Biochemist: Which surface of the target does this nanobody cover?

Structural biologist: A face of short strands and adjoining loops on a maltose O-acetyltransferase domain protein from Lactobacillaceae, with exposed aliphatic side chains bordered by polar ones. Every structure here is predicted, and each verdict on binding is computed from those structures, not measured.

Biochemist: The target is: MTILNNVLIGMEKRGKRAGIPLIGSKVHIASGAVIVGKVKIGNNVLIAANSFVNFDVPDNSIVIGNKIIKNDKATDSYI

The starting nanobody, numbered sequentially, is: QVQLQESGGGLVQAGGSLRLSCAASGNVLSGNLNGWYRQAPGKEREFVAAIPRDDRTNYADSVKGRFTISRDNAKNTVYLQMNSLKPEDTAVYYCASLSYGYWGQGTQVTVSS

Predicted structure:
Amino acid sequence: MTILNNVLIGMEKRGKRAGIPLIGSKVHIASGAVIVGKVKIGNNVLIAANSFVNFDVPDNSIVIGNKIIKNDKATDSYI
Amino acid sequence: QVQLQESGGGLVQAGGSLRLSCAASGNVLSGNLNGWYRQAPGKEREFVAAIPRDDRTNYADSVKGRFTISRDNAKNTVYLQMNSLKPEDTAVYYCASLSYGYWGQGTQVTVSS
């Protein structure tokens, strides 16, 4: 897992996403991204800079902002 | 410091075309996830297009079929070809290195009817 500068990985105290993130293998988290609450981040996931993630992300994905794009080579050169 | 610089913006008639370029002072575009965003007055910055390392490009629905993102890794440059331009495409266009988090200062695109 690669985490760049100014990344926040945090707990939610209340609501349906109360809890902490569970993060899989081969994950790259670019600068300024925020991942919060009880969400599952799958394997082979690139979270683009400044993305805000309070949702589950399936395996083999690129997250841009709040959008999920399927890509089976998402982290091939980053990890 | 890495800098991204957009160019190619300007005034164009509806139905026209423009090609935007984005150059970087550091090696942060070649072989990485890059994108274009835009911001119209009074609106939030919105996603336009992305090109990942494997070149499987992705587009916002509003520009699909009209805009093409591309890159030249040897020149460390990313492009946005904008065809069939509409007045609603009027915005400041920003390029970004989304794998890292670098952004350009933006270039104005104005589409007149």

What happens with A50G/D54N/R56L in the binder's CDR2?

Structural biologist: Predicted affinity falls sharply. Originally, A50 grazes target I64, D54 and R56 hydrogen-bond to target N71, and R56 forms a salt bridge with target D72. Leucine cannot supply those polar interactions, which may matter, but the variant has no reliable pose to inspect.

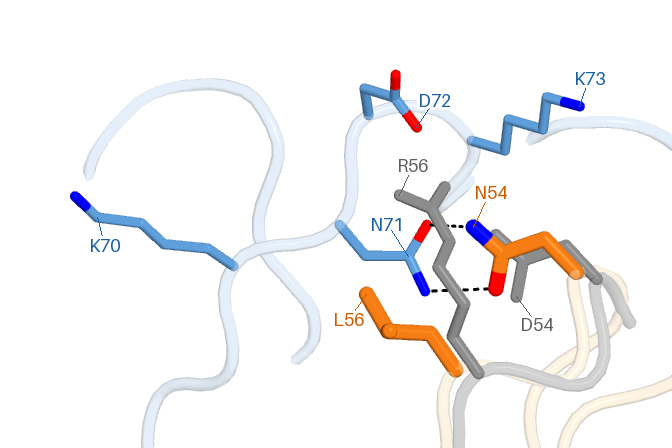
D54N/R56L near target N71 and D72, with old side chains gray, new ones orange and target residues blue. Here and below, any dashes link polar atoms that lie close in one sampled model; the text counts only contacts that most of the models share.

Biochemist: And G31P/L98M/G101F, across CDR1 and CDR3?

Structural biologist: It is far less likely to bind, by the model. L98 pairs backbones with target A49, while G31 and G101 brush target Y78 and A49, respectively. Replacing both glycines could constrain the loops, though the model cannot place this variant confidently enough to tell.

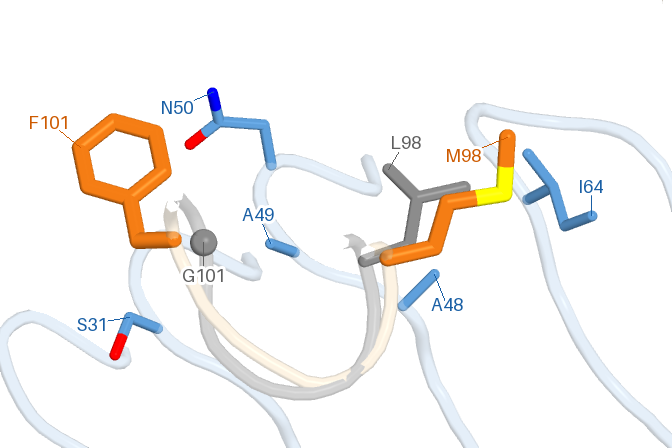
L98M/G101F beside target S31, A49 and I64.

Biochemist: What about G101K alone?

Structural biologist: Predicted affinity falls. Lysine rests against target S31, but binder S99 loses its hydrogen bond to target Y78, and binder Y100 loses a backbone bond to S31. The long, charged side chain may nudge CDR3 out of position.

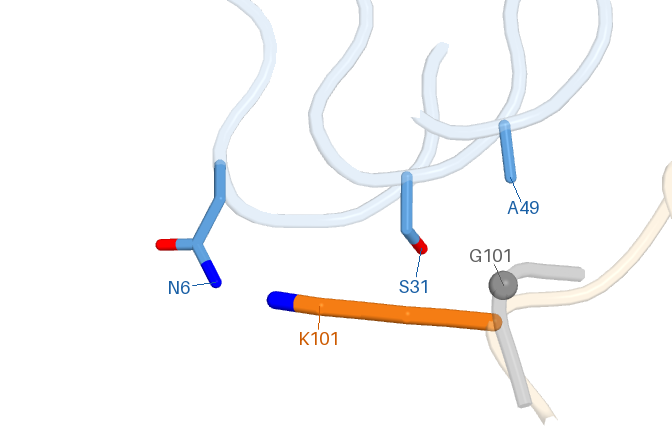
G101K with target N6, S31 and A49.

Biochemist: How does G31S/L33V/Y100T fare?

Structural biologist: The model makes it less likely to bind. In CDR1, L33 lies against target I62 and I64 and bonds through its backbone to Y78; the shorter valine trades these for target L46. T100 loses the backbone pairing with target S31, though it still hydrogen-bonds there. Binder S31 only skims the surface. Either loss could contribute.

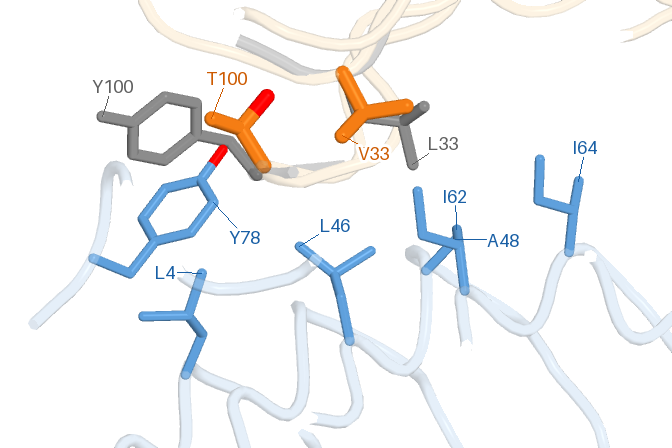
L33V/Y100T with target L4, L46, I62, I64 and Y78.

Biochemist: And D54G/N58D/S99T?

Structural biologist: Predicted affinity drops steeply, and no dependable pose emerges. Glycine removes the D54 side chain that bonds to target N71, aspartate puts a charge where N58 meets the nonpolar target I69, and threonine adds a branch where S99 fits against target Y78. Any of these might be responsible.

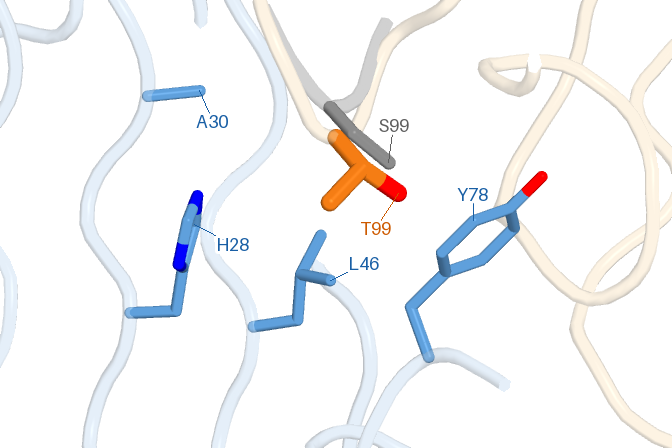
S99T near target H28, L46 and Y78.

Biochemist: What does N58H/S99A/Y100S do?

Structural biologist: Predicted affinity rises, so this replaces the starting sequence as the working design. H58 still leans on target I69. A99 gives up the hydrogen bond to target Y78 but keeps its packing there and its backbone bond to H28. S100 holds target S31 less fully, and binder L33 leaves I62 and I64. The contacts don't explain the gain.

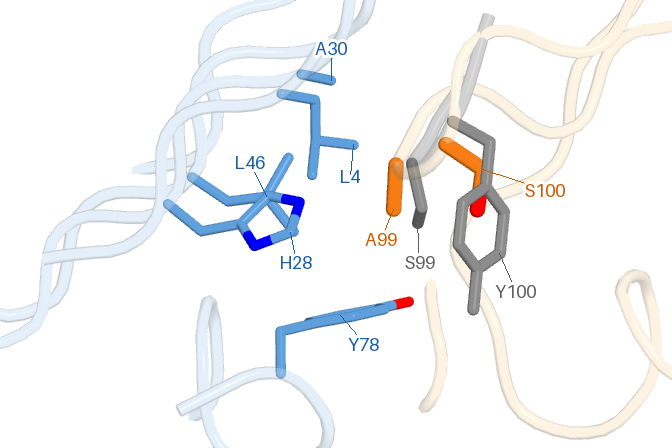
S99A/Y100S with target L4, H28 and Y78.

Biochemist: Building on that, P52L in CDR2?

Structural biologist: It is more likely to bind, by the model, and joins the working design. Proline sits against target I62, whereas leucine only brushes I62, I69 and N71. Binder D54 loses its bond to N71, but R53 gains packing on target Y78 and S100 pairs backbones with target S31. The benefit may be indirect, with the loop resettling once proline's constraint is gone.

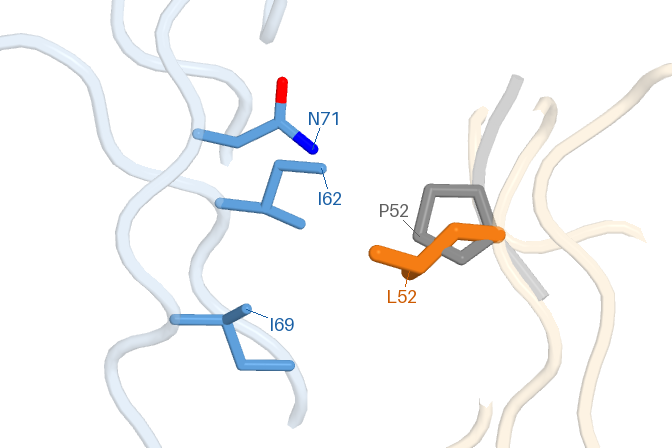
P52L beside target I62, I69 and N71.

Biochemist: Suppose tyrosine returns, with S100Y?

Structural biologist: Predicted affinity is essentially unchanged, so serine stays. The ring adds contact with target Y78, but both residues make the same backbone bonds to target S31, which suggests the main chain does the work here.

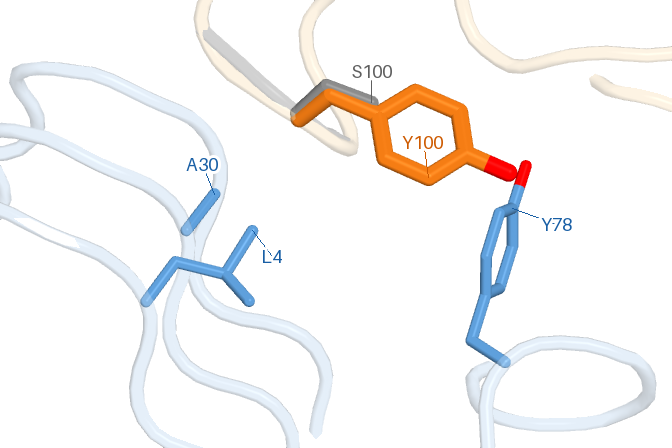
S100Y with target L4, A30 and Y78.

Biochemist: What about R53N/R56N/Y59R in CDR2?

Structural biologist: Predicted affinity declines. R53 hydrogen-bonds to target S77 and lies against Y78, while the shorter asparagine hardly reaches them. Position 56 loses its faint touch on target N71, and position 59 still just grazes target K67. Binder S100 also loses its backbone pairing. Arginine's lost reach at 53 is a plausible cause, though not isolated.

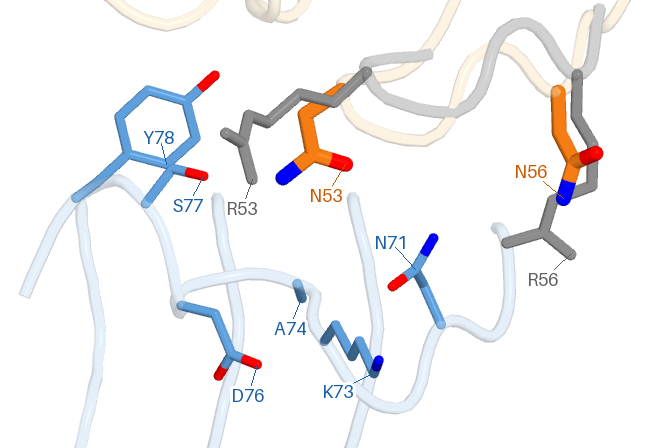
R53N/R56N near target N71, S77 and Y78.

Biochemist: And L33Y/L98W/A99Y?

Structural biologist: By the model, binding becomes much less likely. The rings do find partners: Y33 reaches target L46, I62 and A74, W98 covers A48 and I64, and Y99 lies on H28. Yet despite some new hydrogen bonds, the backbone pairings with target A49 and S31 disappear, along with the bonds from binder N32 and L33 to Y78 and from R53 to S77. The combined bulk may prevent close seating.

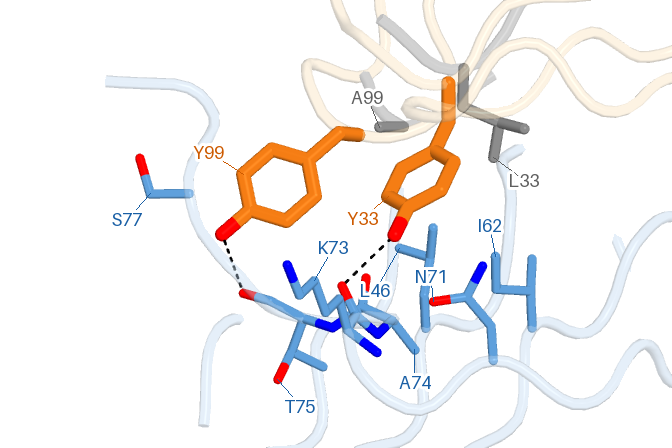
L33Y/A99Y with target L46, I62, K73 and A74.

Biochemist: How about V28I/R53G/G101S?

Structural biologist: There is a large fall in predicted affinity. Binder position 28 makes no lasting contact either way. Glycine at 53 abandons target S77 and Y78, and although S101 settles against target S31, neighbouring S100 loses its backbone bonds there. Weakening both loops' holds probably adds up.

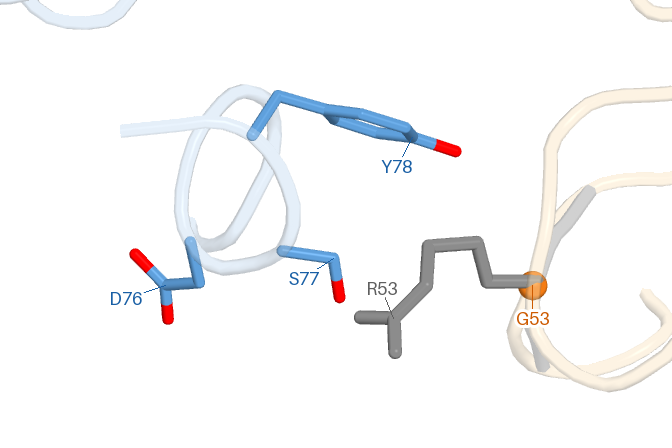
R53G beside target D76, S77 and Y78.

Biochemist: And R53L/Y59H/S100K?

Structural biologist: Predicted affinity falls a long way. Leucine keeps the packing on target Y78 but cannot replace arginine's hydrogen bond to S77. K100 loses the backbone pairing with target S31. H59 gains a backbone bond to target K67, but binder F47 leaves that lysine and binder K64 comes near it, possibly adding repulsion.

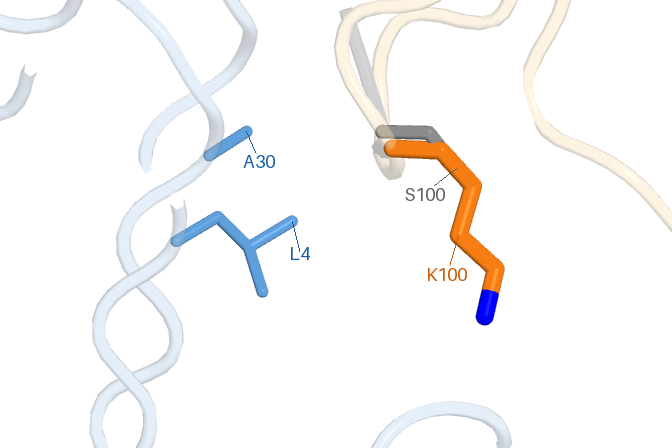
S100K near target L4 and A30.

Biochemist: What comes of N32R/A99N/G101P?

Structural biologist: Predicted affinity rises, and this becomes the working design. R32 lies against target Y78 where asparagine made a hydrogen bond. N99 keeps the bond to target H28, swaps Y78 for L46 and I79, and bonds to the S77 backbone. P101 nestles against target S31 and A49, which glycine only brushed. The pose shifts: framework Y37 and R45 engage target A49 and N50, while binder L33 and R53 lose their bonds to Y78 and S77. Proline may steady CDR3, but the swaps share the credit.

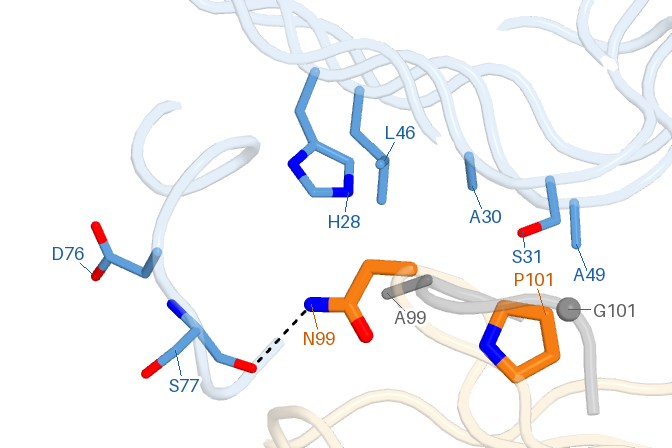
A99N/G101P with target H28, S31, L46, A49 and S77.

Biochemist: From there, L52Y?

Structural biologist: That swap alone makes binding far less likely in the model. Leucine lightly touches target I62, N71 and I79; tyrosine yields no trustworthy pose. The ring may be too large for a site that accommodates proline or leucine.

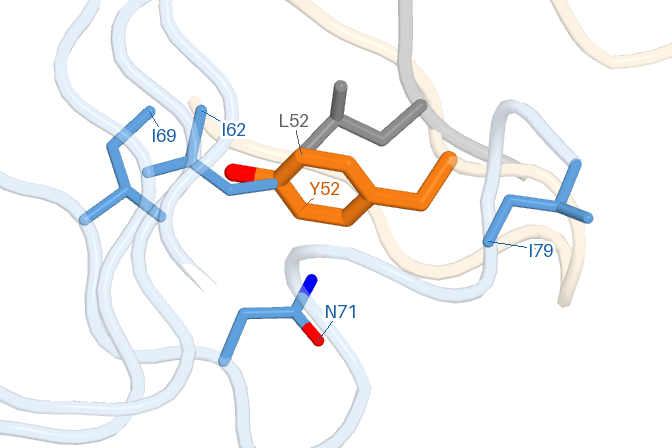
L52Y near target I62, I69, N71 and I79.

Biochemist: And G31S/N34D/L98F?

Structural biologist: Predicted affinity drops heavily. In CDR1, position 31 loses its light touch on target Y78, while position 34 goes from grazing I79 to hydrogen-bonding Y78. F98 keeps leucine's contacts with target A48, A49 and I64 and adds L46. However, the pose moves, taking binder R32 off Y78 and Y37 off A49, which may outweigh the gains.

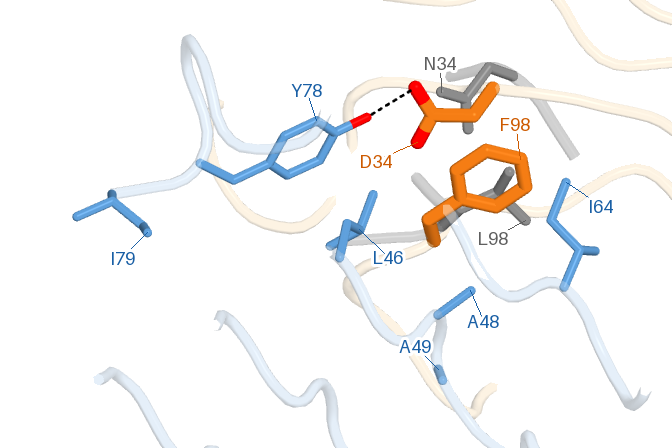
N34D/L98F with target L46, A48, A49, I64 and Y78.

Biochemist: What about H58L/N99Q/S100V?

Structural biologist: It is less likely to bind, by the model. L58 extends histidine's contact with target I69 to I64 and K67. The longer Q99 keeps H28, L46 and I79 but bonds to the target backbone at D76 instead of S77. Position 100 just grazes target L4 either way. These contacts offer no clear explanation.

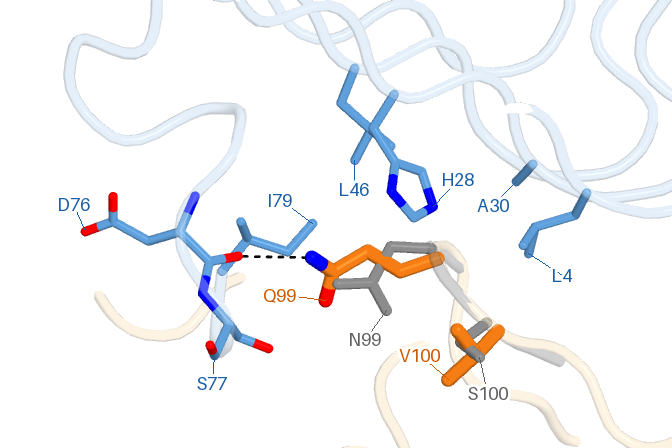
N99Q/S100V with target L4, H28, D76 and S77.

Biochemist: So which design comes out best?

Structural biologist: The one carrying N32R/P52L/N58H/A99N/Y100S/G101P. Its predicted affinity is far above the start's, although the modelled interface is only moderately confident.

Its sequence is: QVQLQESGGGLVQAGGSLRLSCAASGNVLSGRLNGWYRQAPGKEREFVAAILRDDRTHYADSVKGRFTISRDNAKNTVYLQMNSLKPEDTAVYYCASLNSPYWGQGTQVTVSS

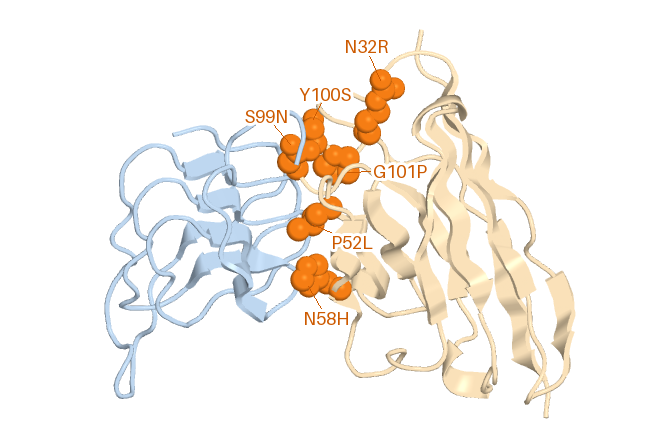
The final complex, with the target pale blue, the binder pale orange and side chains that differ from the start as orange spheres.

Biochemist: What does this target want from a binder?

Structural biologist: The predictions favor a close-fitting CDR3: leucine at 98 against target A48 and I64, pairing backbones with A49; a short amide at 99 reaching H28 and the S77 backbone; and compact proline at 101 against S31 and A49. They favor long arginines at 32 and 53 along target Y78, with R53 also pairing backbones with I79, and leucine at 52. Rings cover the nonpolar spots, with binder Y37 on A49, F47 on I64 and H58 on I69, while framework D61 forms a salt bridge with target K67.

Single swaps argue against tyrosine at 52 and lysine at 101. Replacing R53 or L98 also looks unfavorable, though only in combination with other swaps. Extra bulk that adds contacts but disturbs backbone hydrogen bonds tends to lower predicted affinity.